A nanobody against a Methylobacterium effector-associated domain

A loop tyrosine is the landmark of this site on an effector-associated domain-containing protein from Methylobacterium frigidaeris. It follows a proline and a lysine and precedes a serine and an aspartate, while a nearby helix offers aliphatic side chains and another aspartate. All structures and outcomes here are computed predictions, untested by experiment.

Target sequence: MGPSEPGTPHGRPSPDPVVILADLFPGGPSVTGIWERAGGDPSRLDASGDGNAQWRAALGKFRRGGGGANITAESLFAVVRDEYPKYSDLPALERALASLSPR

Starting nanobody: QVQLQESGGGLVQAGGSLRLSCAASGTISDILQMGWYRQAPGKERELVAGILFIGYTSYADSVKSRFTISRDNAKNTVYLQMNSLKPEDTAVYYCAALDRRSADELYWGQGTQVTVSS

The predicted pose of the binder on its target:
Amino acid sequence: MGPSEPGTPHGRPSPDPVVILADLFPGGPSVTGIWERAGGDPSRLDASGDGNAQWRAALGKFRRGGGGANITAESLFAVVRDEYPKYSDLPALERALASLSPR
Amino acid sequence: QVQLQESGGGLVQAGGSLRLSCAASGTISDILQMGWYRQAPGKERELVAGILFIGYTSYADSVKSRFTISRDNAKNTVYLQMNSLKPEDTAVYYCAALDRRSADELYWGQGTQVTVSS
């Protein structure tokens, strides 16, 4: 464990977007309809496992450019924001999704 | 429906400490986040600290390093440890929760008064 930063008792890393998305949408990206609403292709999603596993697989495909022609970090974030406008960590989710973009 | 009950407020001298508690009850399996807001007289209610069900925390700049939010999942209770209190921390502190099923609104507790004297 490295030394703590002075004056900041609770530094935190950017949240893992899989963990957030699975909490918001525990049925996974396909069953909840969120992938399709974001412009993705639900037929490319792996429906195996629980919602966390499905989100991890979906974001893995997204990072590699394989989630469908029209899904972007921006479109996925917009759908999440529309569904959960009061979620306090929306800015952190936005940054985390942007860091996964294929470019 | 979520019910929130705050406790732990009171009168304290500047430099002192208080620990607030908020117990959640009712239909709590869908709670996504809990947090503390405060409202001083004549001011708008402001976020002080939040904690996601998944454990991530956030703080207002004015309370960073002095306040710590934590959660006991077994008791469905969040805590706000307030250290190095200042008179400007005087406010009614409200517990708030975001529920997946009513995601566009927060549930609120009744509030607990914190008064910090110089």

Numbering is sequential along each chain, rather than by an antibody scheme. At the start, the binder's CDR1 residues L32 and Q33 meet the target's helix and loop, respectively, with L32 also reaching target Y84. CDR2 extends from target P15 across the helix to Y87 and D89, and CDR3 covers target D23, P26 and Y84 through Y87. Each trial makes substitutions in the binder and is compared with the current lead, the best design so far.

1. With A to L at position 103 and D to E at position 104, predicted affinity goes down. These CDR3 residues rest against target Y84 and P85, respectively, and the variant has no reliable placement on the target. Both side chains grow, so crowding is plausible, but their effects cannot be separated. The starting design remains the lead.

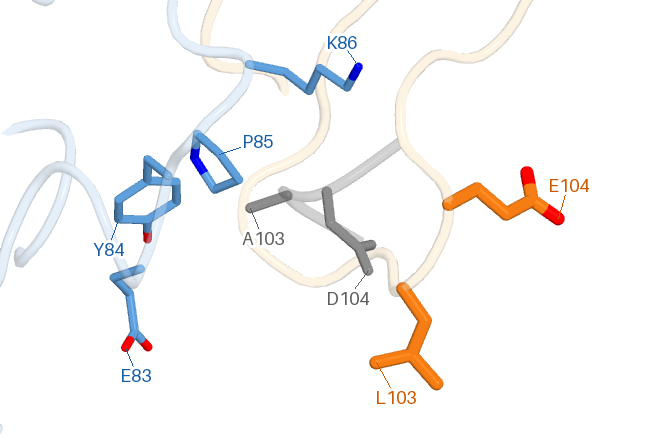
A to L at 103 and D to E at 104 near target Y84 and P85, with old side chains gray, new ones orange and target residues blue. Throughout, dashed lines are the polar contacts of just the one model drawn; the discussion ignores those that don't recur across predictions.

2. Once Q to E at position 33 and S to N at position 58 are introduced, the nanobody is predicted to bind more tightly. Like the glutamine, E33 lies against target Y87 and S88 and hydrogen-bonds to the side chain and backbone of S88, though the bond to the K86 backbone disappears. In CDR2, where serine only grazed target D89, N58 packs against it and bonds to the S88 backbone. Binder R100 loses its salt bridge to target D23. Better pairing with S88 may outweigh these losses, and both substitutions are carried forward.

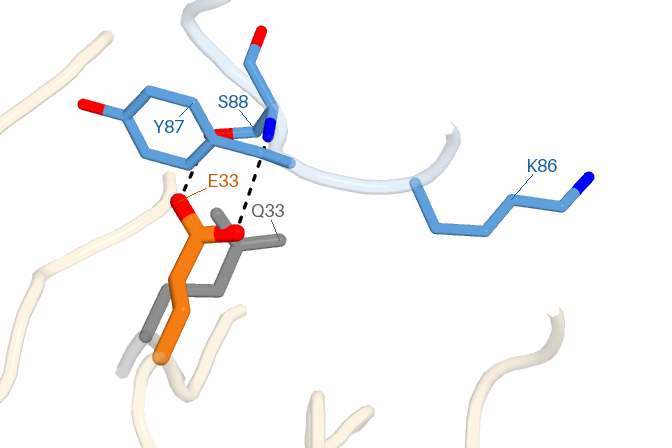
Q to E at 33 beside target K86, Y87 and S88.

3. The variant with L to W at position 98 should, by prediction, bind far less tightly than the current lead. This CDR3 leucine nestles against target K86 and Y87. With tryptophan no dependable complex emerges, suggesting that the space cannot take a bulky, rigid indole.

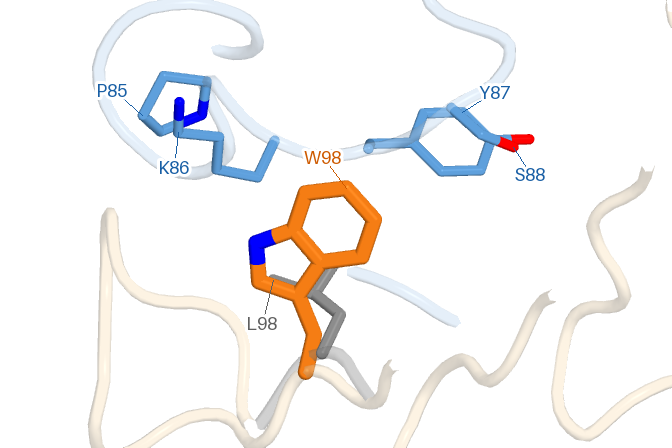
L to W at 98 beside target P85 through S88.

4. In terms of predicted binding, L to R at position 98 is a large step backward. The binding mode again becomes uncertain. Arginine would put a positive charge beside target K86, and probably suits the lysine's hydrocarbon stem and the Y87 ring less well than leucine does.

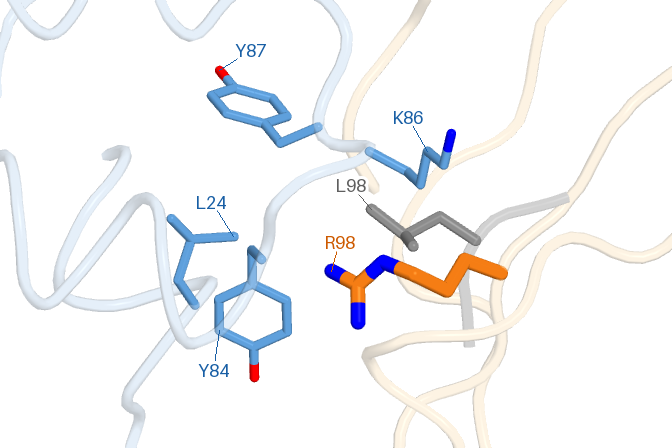
L to R at 98 among target L24, Y84, K86 and Y87.

5. Changing L to P at position 52, in CDR2, gives a complex predicted to be looser. Leucine spans target I20 and Y87, whereas proline touches Y87 and D89. Binder I54, Y56 and N58 gain contacts with target Y87, R12 and S88, respectively, but binder Y56 leaves I20 and R100 leaves Y84. The new contacts apparently cannot replace the lost hydrophobic packing, and leucine stays.

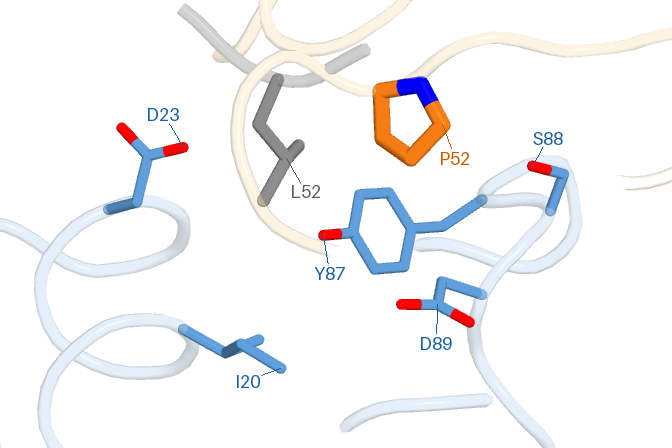
L to P at 52 near target I20, Y87 and D89.

6. Carrying D to G at position 30, the modelled complex appears more stable. Neither residue at this CDR1 position makes a lasting contact with the target, although binder N58 gains a hydrogen bond to target S88. The effect is presumably indirect, perhaps through backbone freedom or removal of a negative charge. G30 joins the current lead.

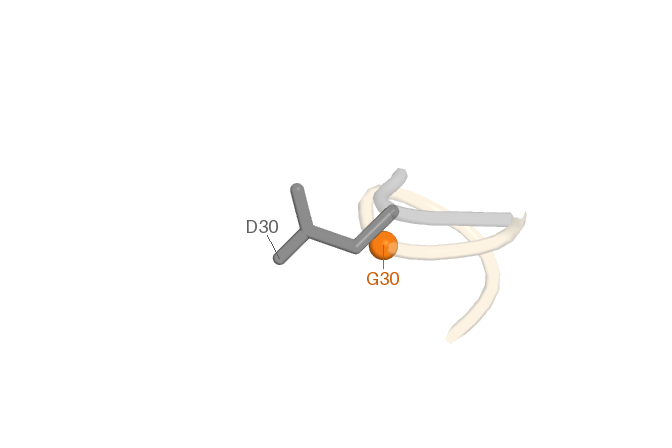
D to G at 30, with no target residue close enough to be drawn.

7. Predicted affinity for the variant with F to V at position 53 falls. Both side chains at this CDR2 position merely brush target D23, so the contacts do not explain the loss. Phenylalanine is retained.

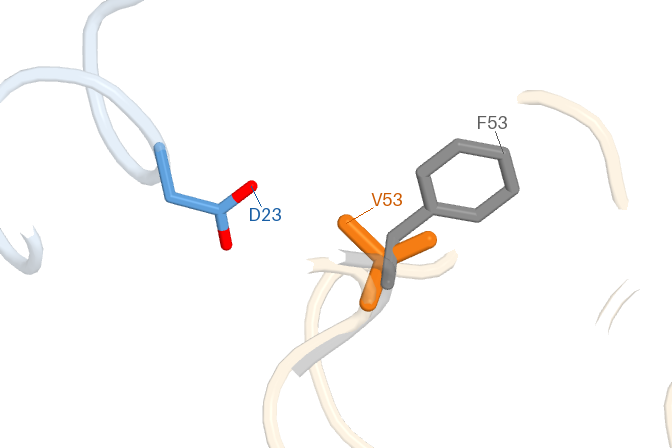
F to V at 53 near target D23.

8. With A to S at position 103, the nanobody is predicted to become a much weaker binder. The alanine methyl group sits against target Y84, and the serine variant finds no convincing position on the target. Since only a hydroxyl is added, this contact seems to need a nonpolar surface.

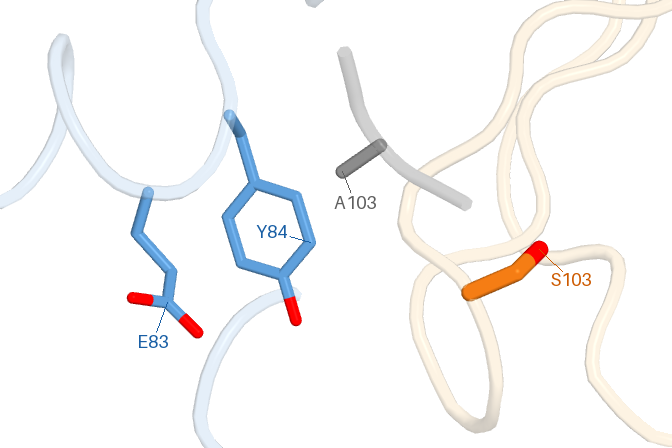
A to S at 103 beside target E83 and Y84.

9. The variant with Y to S at position 56 is expected to bind far less tightly than the current lead. This CDR2 tyrosine covers target P15, V19, I20 and D89 and hydrogen-bonds to R12 and D89. With serine, the model cannot settle on a complex. Serine keeps a hydroxyl but lacks the ring that presumably both covers the hydrophobic patch and delivers the hydroxyl to its partners.

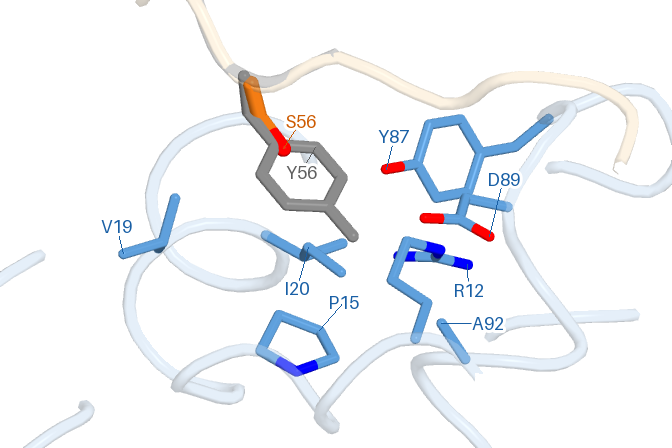
Y to S at 56 among target R12, P15, V19, I20 and D89.

10. For computed binding, L to A at position 98 is a major setback. The leucine's packing against target K86 and Y87 gives way to an ill-defined complex. With larger, charged and smaller replacements all faring badly, the position appears to need a medium-sized hydrophobic side chain.

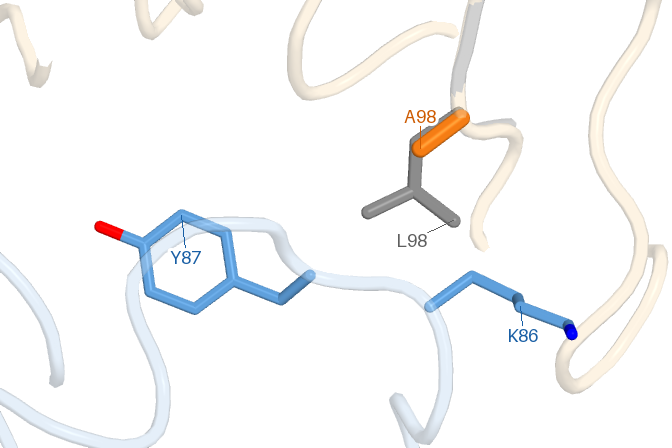
L to A at 98 beside target K86 and Y87.

11. Trimming I to V at position 54 yields a binder predicted to be tighter. Isoleucine in this CDR2 position leans on target V19 and D23. Valine gives up V19 but still touches D23, and its backbone now hydrogen-bonds to that aspartate. A smaller side chain may let the main chain approach the helix. V54 is carried forward.

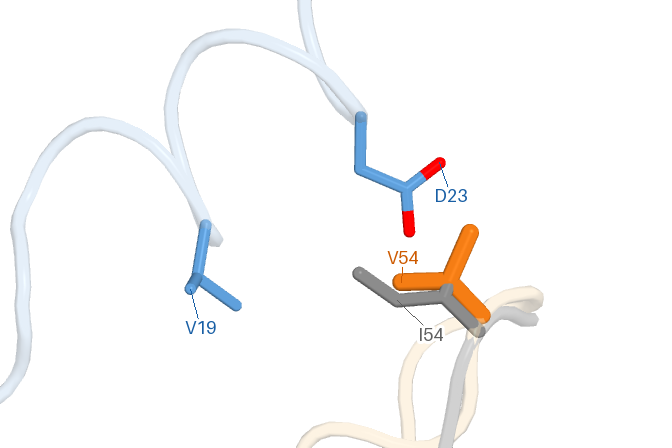
I to V at 54 beside target V19 and D23.

12. Carrying Y to W at position 56 and A to Y at position 103, the predicted complex appears much less stable. No trustworthy arrangement replaces the packing of binder Y56 on target P15, V19, I20 and D89, or of binder A103 on target Y84. Either larger ring could cause crowding, so neither substitution is kept.

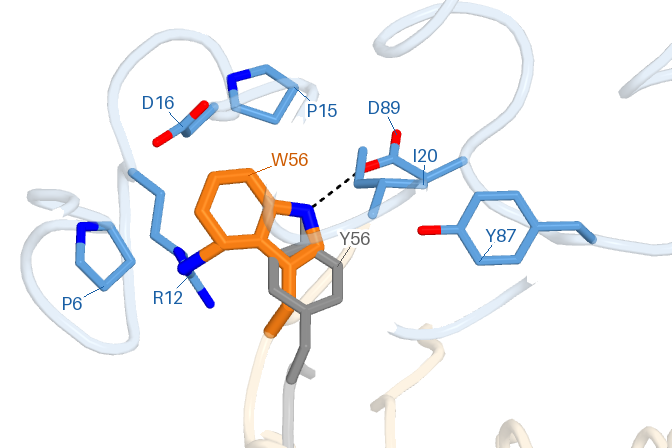
Y to W at 56 among target R12, P15, I20 and D89.

13. With L to P at position 32 and Y to K at position 56, predicted affinity drops sharply. Binder L32 normally packs against target Y84, and the variant's placement is uncertain. Proline could distort CDR1, while lysine removes the ring covering target P15, V19 and I20. The trial cannot apportion the loss.

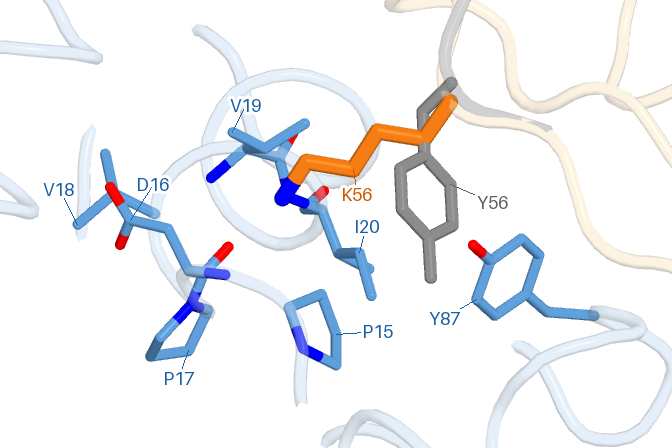
Y to K at 56 near target P15, V19 and I20.

14. Once Y to W at position 56 and D to G at position 104 are introduced, predicted binding weakens. W56 keeps the hydrophobic patch and the hydrogen bond to target D89, but trades packing on D89 for R12. Position 104 stays in only glancing contact with the target's loop. Binder L32 gains target L24, yet V54 loses its backbone bond to target D23, and R100 its bonds to target L24 and Y84. Tryptophan can thus be accommodated, hinting that Y103 is the greater problem in trial 12. The current lead stands.

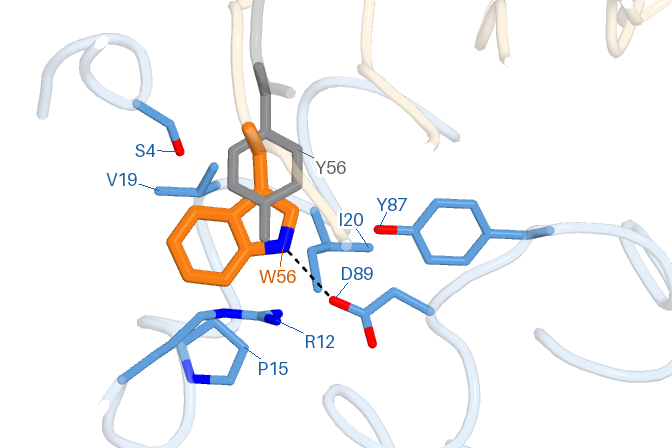
Y to W at 56 near target R12, P15, V19, I20 and D89.

15. The variant with V to G at position 54 and A to P at position 103 should bind more tightly than the current lead, according to the prediction. G54 keeps the backbone bond to target D23 without the side-chain packing, and P103 takes over the contact with target Y84. Binder E33 loses packing on target S88, and F53 and R100 lose hydrogen bonds to target D23 and L24, respectively. The contacts do not account for the gain, although proline often packs well on aromatic rings and may stiffen CDR3. Both substitutions are kept, and neither can be credited alone.

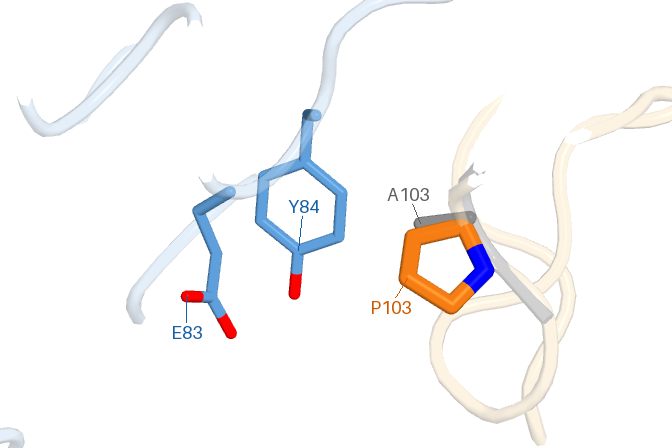
A to P at 103 beside target E83 and Y84.

16. In predicted binding, L to Q at position 52 is a large step backward. Leucine now touches target I20, D23 and Y87, whereas glutamine reaches only Y87, adding a hydrogen bond to it. Binder E33 regains packing on target S88, while Y56 loses packing on target D89. As with proline, parting from I20 appears costly.

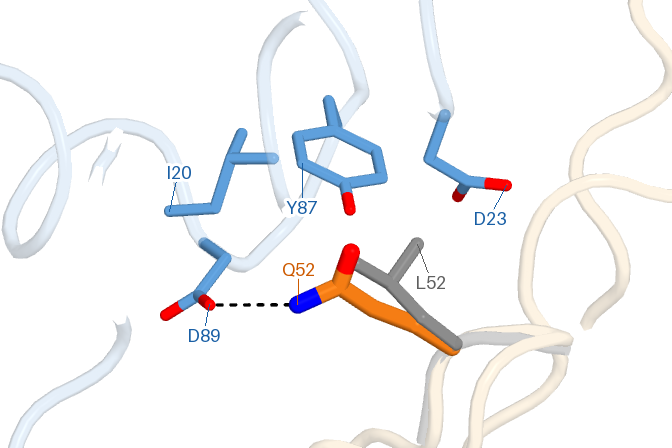
L to Q at 52 among target I20, D23, Y87 and D89.

17. With F to L at position 53, predicted binding is about indistinguishable from that of the current lead, which stays. Leucine, like phenylalanine, only skims target D23. An aromatic ring seems unnecessary, and the earlier loss with valine may reflect its smaller size or beta branching.

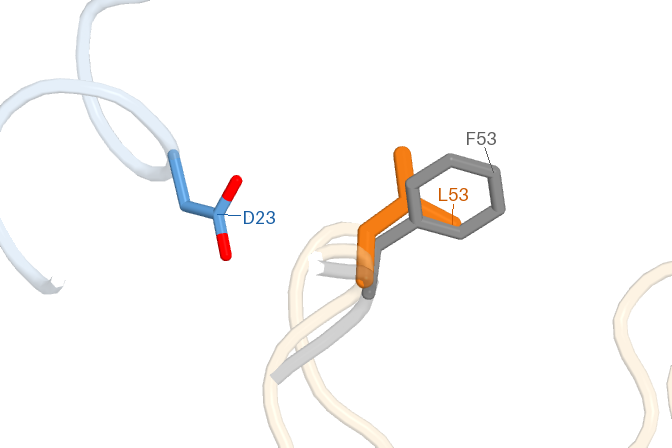
F to L at 53 near target D23.

18. Carrying N to S at position 58, the modelled complex appears about as stable as the current lead. Both residues pack against target D89, and serine adds a hydrogen bond to target S88. N58 stays, but this neutral reversal suggests that E33 supplies the gain in trial 2, with the caution that other positions have since changed.

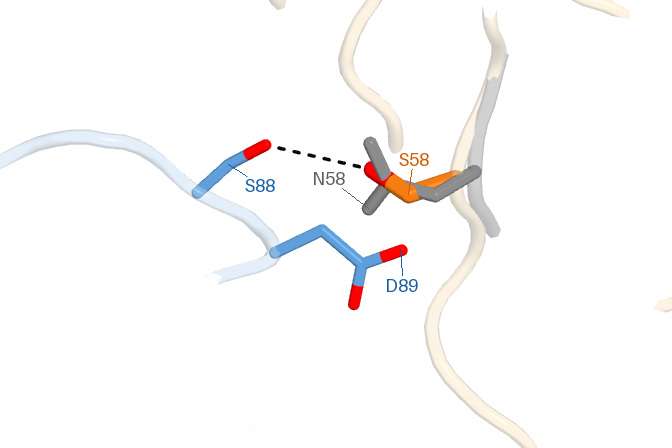
N to S at 58 beside target S88 and D89.

19. Predicted affinity for the variant with E to D at position 33 falls steeply. Glutamate lies along target Y87 and bonds to the backbone and side chain of target S88, whereas aspartate leaves no credible complex. The charge is unchanged and the longer glutamine is tolerated, so reach is probably what matters. E33 stays.

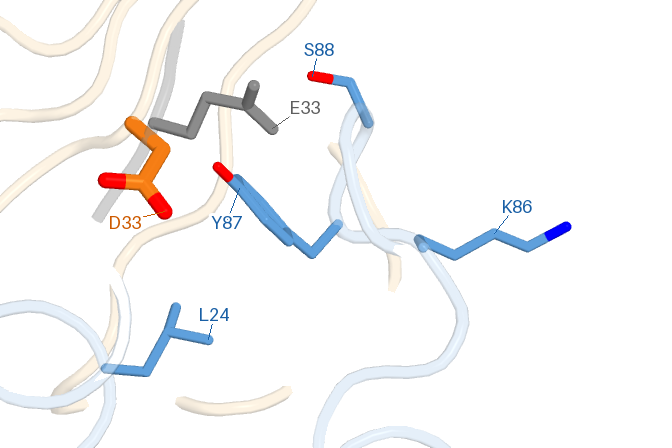
E to D at 33 near target K86, Y87 and S88.

The best design is the one from trial 15, which carries G30, E33, G54, N58 and P103. Its interface is modelled with confidence, and it is predicted to bind far better than the starting nanobody.

Final sequence: QVQLQESGGGLVQAGGSLRLSCAASGTISGILEMGWYRQAPGKERELVAGILFGGYTNYADSVKSRFTISRDNAKNTVYLQMNSLKPEDTAVYYCAALDRRSPDELYWGQGTQVTVSS

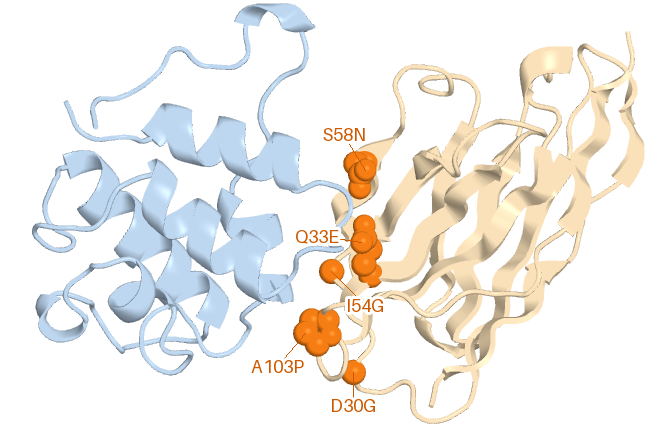
The final complex, with the target pale blue, the binder pale orange and side chains that differ from the start as orange spheres.

The predictions favor a binder that surrounds target Y87 with leucines at positions 52 and 98, reaching target I20 and K86, respectively, and a glutamate at 33 long enough to hydrogen-bond to target S88. They favor tyrosine at 56, covering target P15, V19 and I20 while bonding to D89, and a compact nonpolar residue, alanine or proline, at 103 against target Y84. A small residue at 54 goes with a backbone bond to target D23, and glycine is preferred to aspartate at 30. Position 53 accepts phenylalanine or leucine, and 58 asparagine or serine. The predictions argue against resizing or charging L98, putting proline or glutamine at 52, shortening E33, removing the ring at 56, using valine at 53, and placing a polar or, probably, a bulky side chain at 103.